# Recognition of a Gigasporaceae protein by an antibody Fv

The target was 11730_t:CDS:1, a protein from the fungal family Gigasporaceae; the sequence used may represent a single domain. Its site was largely helical and combined charged, polar and hydrophobic side chains.

Target sequence: MRRPLDPVWEHFATTALKSPGHFSAVCKYCNTQFSHGRPNELEVHLAKECEGESIDDEIRSKYFEIAVQRQLSKEKTSSKN

Starting Fv: VH: QVQLVQSGAEVKKPGSSVKVSCKASGGTLSLSVISWVRQAPGQGLEWMGWIFTSSGSTNYAQKFQGRVIITADESSNTAYMELNSLKSEDTAVYYCAKNYRDEGRKKAKGYTIALGIWGQGTMVTVSS VL: DIVLTQTPLSLPVSLGDQASISCRSSQSLLDSSGIAELHWYLQKPGQSPKLLIYKTSNRFSGVPDRFSGSGSGTDFTLKISRVEAEDLGVYFCSQASLGTPTTFGAGTKLELK

Predicted complex (target, then binder):
């Protein structure tokens, strides 16, 4: 992978897009396709949407917590301005 | 299926503290969100906070910030809620509850922070 | 904090009636994938609350199909197609949206006329 080390990408098969640093993604567990993969969308997918039988509770729980923490961070920034 | 068994009823004096335990049996607290919810007599449900058991991260309702401590001990499979500086208004039934997970089924829509399993409740009475 | 307003607060019914309970949120509950963490609980007298419906419309295990949930964004409804005696009690809606504290509606008491 030639992109930043966001852990969520390890769960997706990626293809570089024309725009540098942009990737399409296919979920390794359920084959859902993302034409422009964004880490927050991929995290929510693993946590709440993925219907793949091979995804385990550890992965769901990890990305569920990550998604919650990302949103809490966003809310605190918004409320302090 | 997982069951949550809470410690017994307590009678406390104002200004003291209470620590309620919530032990899982028939399953594990690992990889869970455990919430604490209270209900004063004749009243509705009031969320106090939660803990992500694997990381220990907590989030508390503003009303309880500074008075509540939620912890989890994975080795004993037990979560705890401690409420300090008790007042008569803290008289309530205190519930622990675990988030729902659709473990090993095709119904993957099930991973949520909805409270799928509730403890039996612990009555805490605060009186002089 | 997100405020949930339940109506009615008391719902007298006869057995066999259809019942409808509303929960309105002070802000949209939709996440980035279009899912709302809006949940419904029933508390029977002397019991702990029990989950009925999660994520707006999904029936929890063992919940009869006479219960259905619907809604989007800010307006949510729980319907009971034919009320039975075992359905009596207090219904709470709850939201657990990412990034906000969990909150509950004030409850709706479903009771016999």
């Amino acid at each position: 992978m030639r992109r930043p080390l966001d852990p969520v990408w390890e769960h997706f098969a990626t293809t570089a897009l024309k725009s540098p640093g942009h990737f399409s993604a296919v979920c390794k567990y359920c084959n859902t396709q993302f034409s422009h993969g964004r880490p927050n969308e991929l995290e929510v997918h693993l946590a709440k949407e993925c219907e793949g039988e091979s995804i385990d509770d550890e992965i769901r729980s990890k990305y569920f917590e990550i998604a919650v923490q990302r949103q809490l961070s966003k809310e605190k920034t918004s409320s302090k301005n | 299926q997982v069951q949550l068994v809470q410690s017994g009823a307590e009678v406390k004096k104002p200004g003291s503290s209470v620590k309620v335990s919530c032990k899982a049996s028939g399953g594990t607290l690992s990889l869970s969100v455990i919430s604490w919810v209270r209900q004063a007599p004749g009243q509705g449900l009031e969320w106090m906070g939660w803990i992500f058991t694997s990381s220990g991260s907590t989030n508390y309702a503003q009303k309880f910030q500074g008075r509540v401590i939620i912890t989890a001990d994975e080795s004993s499979n037990t979560a705890y809620m401690e409420l300090n500086s008790l007042k008569s208004e803290d008289t309530a039934v205190y519930y622990c509850a675990k988030n729902y997970r659709d473990e090993g089924r095709k119904k993957a829509k099930g991973y949520t922070i909805a409270l799928g399993i509730w403890g039996q409740g612990t009555m805490v009475t605060v009186s002089s | 904090d997100i405020v949930l307003t339940q109506t009615p607060l008391s719902l007298p019914v006869s057995l066999g009636d259809q019942a409808s309970i509303s929960c309105r949120s002070s802000q949209s509950l939709l996440d980035s994938s279009g899912i709302a963490e809006l949940h419904w609980y029933l508390q029977k007298p002397g019991q702990s609350p029990k989950l009925l419906i999660y994520k707006t419309s999904n029936r929890f295990s063992g919940v009869p199909d006479r219960f259905s949930g619907s809604g989007s964004g800010t307006d949510f409804t729980l319907k009971i197609s034919r009320v039975e005696a075992e359905d009596l009690g207090v219904y709470f809606c709850s939201q657990a949206s990412l990034g906000t504290p969990t909150t509950f509606g004030a409850g709706t008491k479903l009771e016999l006329k």

Numbering is sequential along each chain. Binder residues are labelled VH or VL, and unlabelled residues belong to the target. All structures and binding outcomes were computed, and none was measured.

In the starting model, VH Phe52, VH Tyr111, VH Ile113 and VL Leu98 gathered around Phe64. VH Leu31 and VH Arg101 lay near Asp57, CDR-H2 serines bonded to Glu65, and CDR-L1 faced Lys48 and Glu49. Each variant was made from, and compared with, the running best.

## 1. VL D31T

The main point about VL D31T was that it left predicted binding about the same. In CDR-L1, the aspartate had formed a salt bridge with Lys48, whereas the uncharged threonine made no lasting contact. VL Ser33 also lost its hydrogen bond to Glu49, while VH Asn59 gained packing against Leu72. The bridge appeared dispensable, perhaps because VL Glu37 also paired with Lys48. The starting design remained the running best.

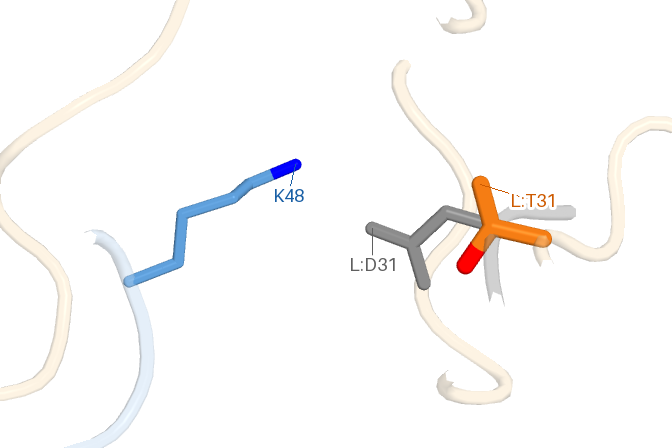
VL D31T beside Lys48, with the old side chain in gray, the new one in orange and the target in blue. Dashes in these pictures mark polar contacts in a single prediction; only those that persist from model to model count as bonds in the text.

## 2. VH A108K

VH A108K could be regarded as neutral for predicted binding. The CDR-H3 alanine had rested against Glu51. Lysine offered a complementary charge but only grazed that residue and formed no salt bridge, possibly because its long, flexible side chain favored solvent. Alanine was retained.

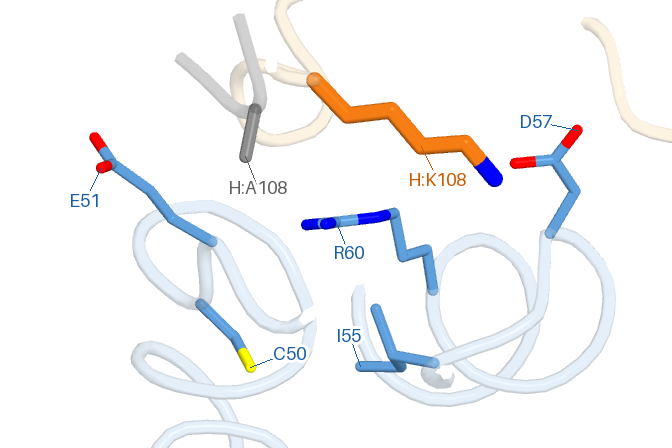
VH A108K with Cys50, Glu51, Ile55, Asp57 and Arg60.

## 3. VL S32I

With VL S32I, binding was expected to be essentially unchanged. The CDR-L1 serine had scarcely reached Val44, while the larger isoleucine packed against both Val44 and Glu41. Hydrophobic contact at the rim of this site apparently counted for little, and the mutation was not kept.

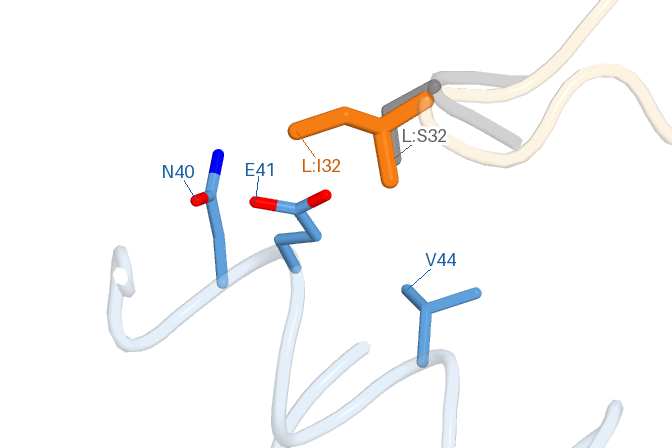
VL S32I with Asn40, Glu41 and Val44.

## 4. VH F52N

The VH F52N variant was classed as affinity-reducing in the prediction. In CDR-H2, the phenylalanine ring had lain against Phe64, Glu65 and Val68. With asparagine, the complex could not be modelled reliably, so no new contacts could be assigned. A small polar amide was probably a poor substitute on this largely nonpolar surface, and phenylalanine stayed.

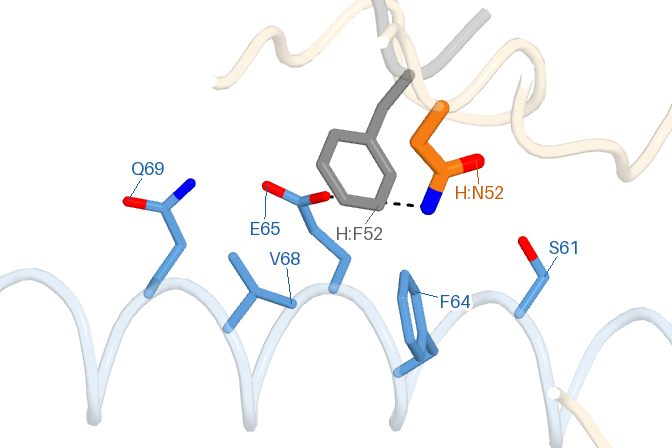
VH F52N with Ser61, Phe64, Glu65, Val68 and Gln69.

## 5. VH S55G

The notable feature of VH S55G was that it strengthened the predicted interaction. The CDR-H2 serine had hydrogen-bonded to Glu65, and glycine replaced this with a backbone hydrogen bond. VH Ser54 gained a hydrogen bond to Glu65, while VH Ser57 added a backbone bond to Glu65 and a bond to Gln69. Glycine's conformational freedom may have let the loop settle around the carboxylate. This variant became the running best.

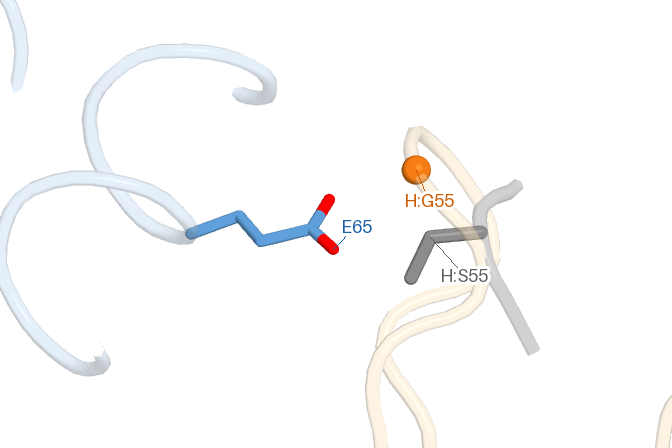
VH S55G beside Glu65.

## 6. VH G55R

VH G55R amounted to a downgrade in modelled binding. Arginine packed against Glu65 without forming a salt bridge, and glycine's backbone hydrogen bond disappeared. VH Ser57 and VH Asn59 lost their bonds to Gln69, although VL Ser33 gained packing on Glu49. Together with the serine result, this suggested that loop geometry mattered more here than opposite charge. Glycine was retained.

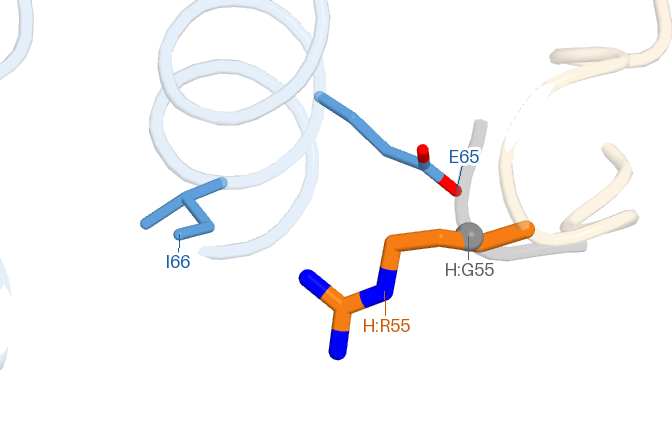
VH G55R with Glu65 and Ile66.

## 7. VL S33R

On introducing VL S33R, binding was predicted to be compromised. The CDR-L1 serine had hydrogen-bonded to Glu49. Arginine instead packed against Glu49, bonded to the Lys48 backbone and formed a salt bridge with Glu51. VL Ser32 picked up a hydrogen bond to Glu49, and VL Leu98 packed against Ala67. These apparently favorable contacts did not explain the decline, and the variant was set aside.

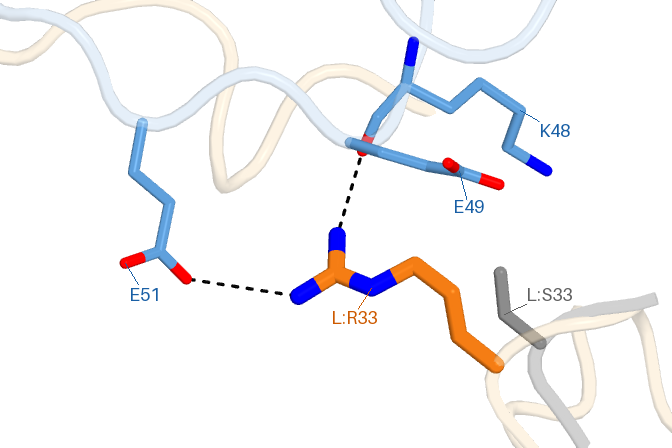
VL S33R with Lys48, Glu49 and Glu51.

## 8. VH F52N alongside VH Gly55

Repeated in the running best, VH F52N was classed as strongly affinity-reducing by computation. The ring that covered Phe64, Glu65 and Val68 was removed, and again no dependable binding arrangement emerged. The neighboring glycine evidently could not compensate, so phenylalanine was kept.

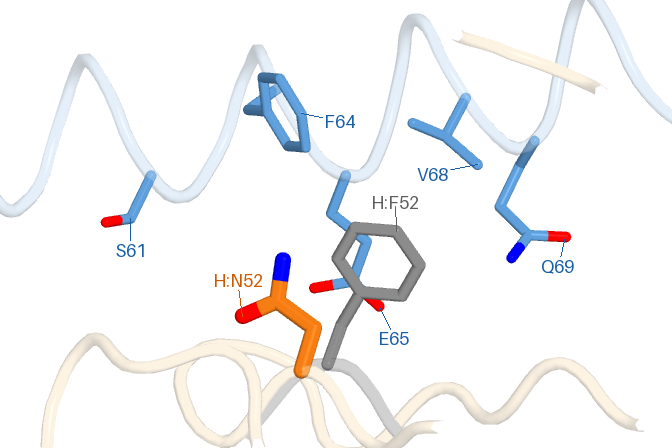
VH F52N in the VH Gly55 background, with Ser61, Phe64, Glu65, Val68 and Gln69.

## 9. VH R105K

The essential finding for VH R105K was that it left the computed interaction much as it had been. Neither arginine nor lysine at this CDR-H3 position contacted the target consistently. The exchange also preserved positive charge, which probably gave it little means of affecting recognition. Arginine remained.

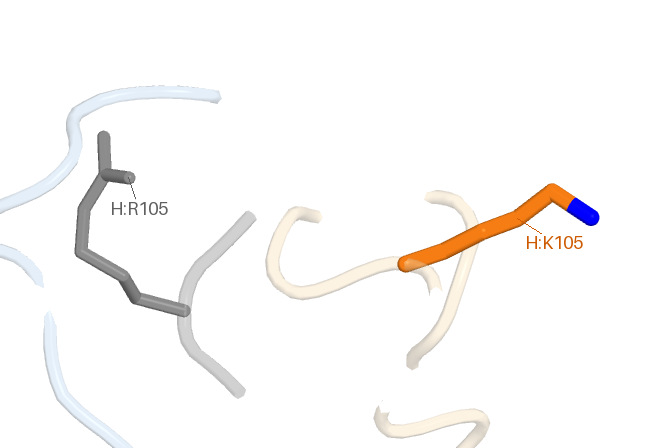
VH R105K, with the old binder superposed on the new pose and no target residue near enough to be drawn.

## 10. VH L31Q

VH L31Q represented a step down in predicted binding. The CDR-H1 leucine had packed against Asp57, Glu58 and Ser61. Glutamine kept the contacts with Glu58 and Ser61 and added a backbone hydrogen bond to Ser61, but no longer packed on Asp57. Although these neighbors were polar, leucine may have fitted their carbon-rich portions better than an amide did. The mutation was discarded.

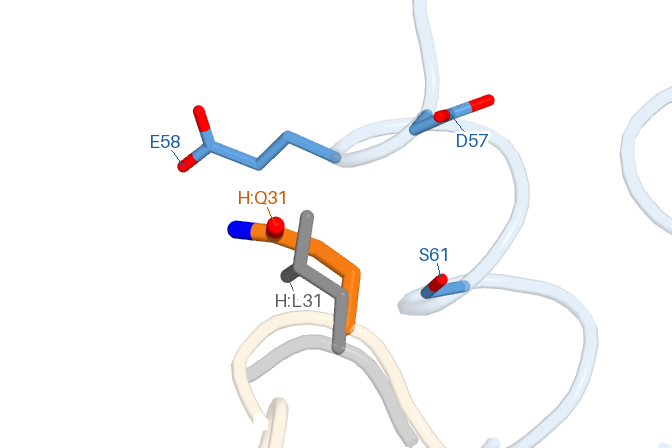
VH L31Q with Asp57, Glu58 and Ser61.

## 11. VH L31R

With VH L31R in place, binding was expected to be severely impaired. Arginine might have seemed a natural partner for Asp57 and Glu58, but leucine's packing against them and Ser61 gave way to a complex too uncertain to interpret. As with glutamine, a compact nonpolar side chain appeared to suit the position better than a longer polar one. Leucine stayed.

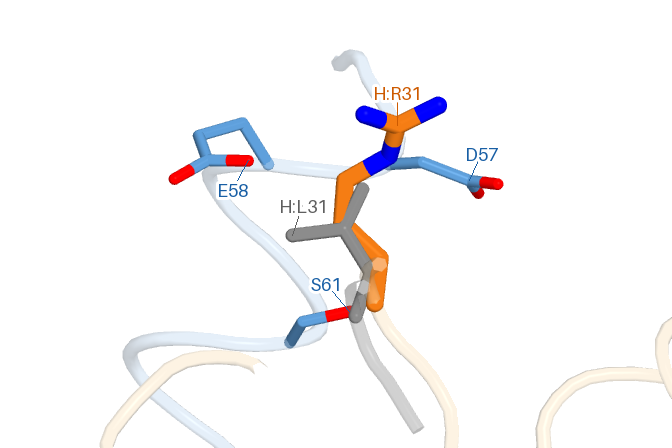
VH L31R with Asp57, Glu58 and Ser61.

## 12. VH G110L

The prediction placed VH G110L in the affinity-enhancing class. The CDR-H3 glycine had made no persistent contact, whereas leucine packed against Lys48, whose methylene groups can offer a nonpolar surface. VH Arg105 and VH Lys106 also gained backbone hydrogen bonds to Glu51. The added packing and a possibly better-seated loop seemed to outweigh a new like-charge approach between VH Arg101 and Arg60. This variant became the running best.

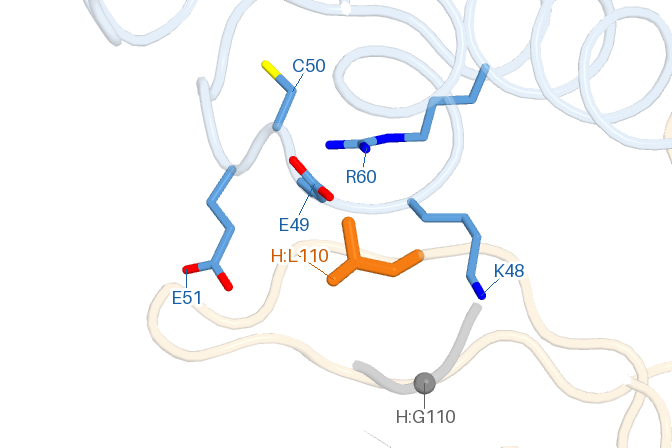
VH G110L with Lys48, Glu49, Cys50, Glu51 and Arg60, the old binder superposed on the new pose.

## 13. VH I113W

What mattered about VH I113W was that it strengthened modelled binding. The CDR-H3 isoleucine had packed against Phe64 alone; the broader indole reached Val68 as well, and VH Trp50 gained packing on Leu72. Hydrogen bonds from VH Asn59 to Gln69 and from the VH Lys106 backbone to Glu51 were lost, as was the salt bridge between VL Asp31 and Lys48. Fuller burial of the hydrophobic helix face plausibly repaid these losses, and the variant became the running best.

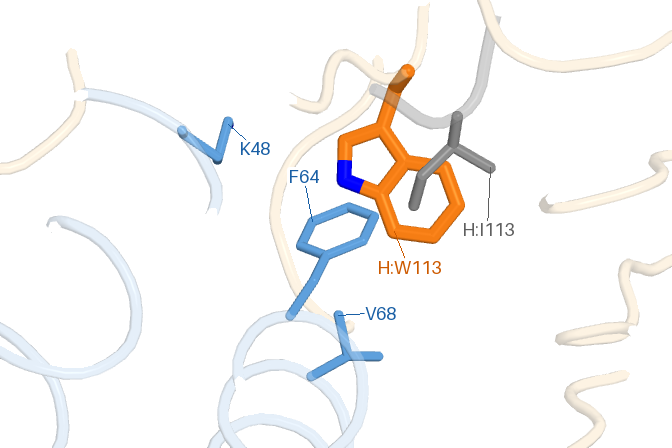
VH I113W with Lys48, Phe64 and Val68.

## 14. VL G99A

VL G99A was best viewed as neutral for computed binding. The CDR-L3 glycine had only brushed Val68, Gln71, Leu72 and Glu75, while alanine packed against Gln71. Backbone hydrogen bonds appeared from VH Lys106 to Glu51 and from VH Tyr111 to Lys48, and VL Leu98 packed on Ala67, but VH Ala108 lost its backbone bond to Arg60. These small shifts apparently brought no net benefit, and glycine was retained.

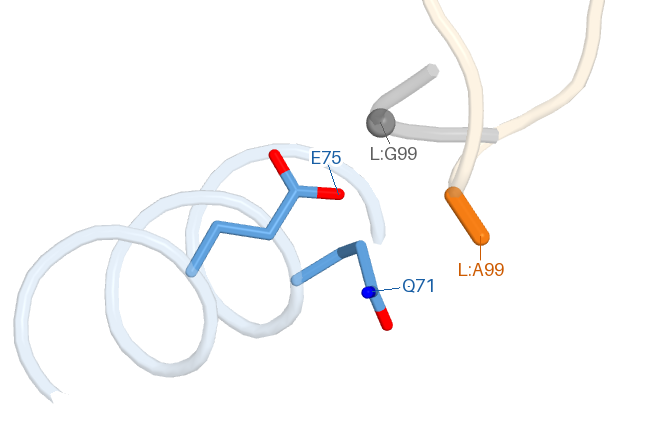
VL G99A with Gln71 and Glu75, the old binder superposed on the new pose.

## 15. VH F52R

Under VH F52R, binding was predicted to be greatly weakened. Phenylalanine had spanned Phe64, Glu65 and Val68, and the arginine variant yielded no trustworthy pose despite the nearby acidic residue. Since both a small amide and a long cation fared poorly, the position probably required a broad nonpolar surface. The mutation was not adopted.

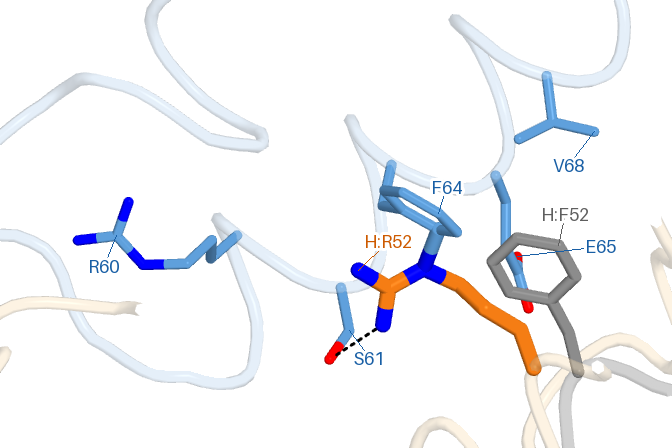
VH F52R with Arg60, Ser61, Phe64, Glu65 and Val68.

## The resulting design

The best design overall carried VH S55G, G110L and I113W, with VL unchanged. Its interface was modelled with confidence, and its predicted binding was far better than that of the starting Fv.

Final Fv: VH: QVQLVQSGAEVKKPGSSVKVSCKASGGTLSLSVISWVRQAPGQGLEWMGWIFTSGGSTNYAQKFQGRVIITADESSNTAYMELNSLKSEDTAVYYCAKNYRDEGRKKAKLYTWALGIWGQGTMVTVSS VL: DIVLTQTPLSLPVSLGDQASISCRSSQSLLDSSGIAELHWYLQKPGQSPKLLIYKTSNRFSGVPDRFSGSGSGTDFTLKISRVEAEDLGVYFCSQASLGTPTTFGAGTKLELK

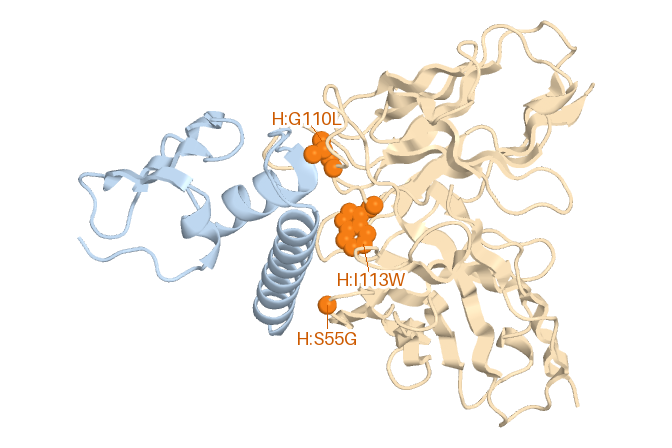
The whole final complex, with the target in pale blue, the binder in pale orange and side chains that differ from the start as orange spheres.

## What the target wanted from a binder

The predictions favored broad hydrophobic coverage of the helix face bearing Phe64, Val68 and Leu72. The aromatic rings of VH Phe52 and VH Trp113 were preferred there, accompanied by VH Trp50, VH Tyr111 and VL Leu98, which were never varied. On either flank, leucine was favored against charged residues: VH Leu31 at Asp57 and Glu58, and VH Leu110 at Lys48 and Glu49.

Glycine was preferred at VH position 55, and serine over arginine at VL position 33. In the final model, hydrogen bonds linked VH Ser57 to Glu65 and Gln69, and VL Ser33 to Glu49. Salt bridges joined VH Arg101 to Asp57 and VL Glu37 to Lys48, although the value of these bridges was untested.

The predictions argued against polar replacements for VH Leu31 or VH Phe52, and against adding arginine merely because an acidic residue lay nearby. The mutations tried at VL 31, 32 and 99 and at VH 105 and 108 made little difference. Overall, the models favored close nonpolar packing and well-placed hydrogen bonds over added positive charge.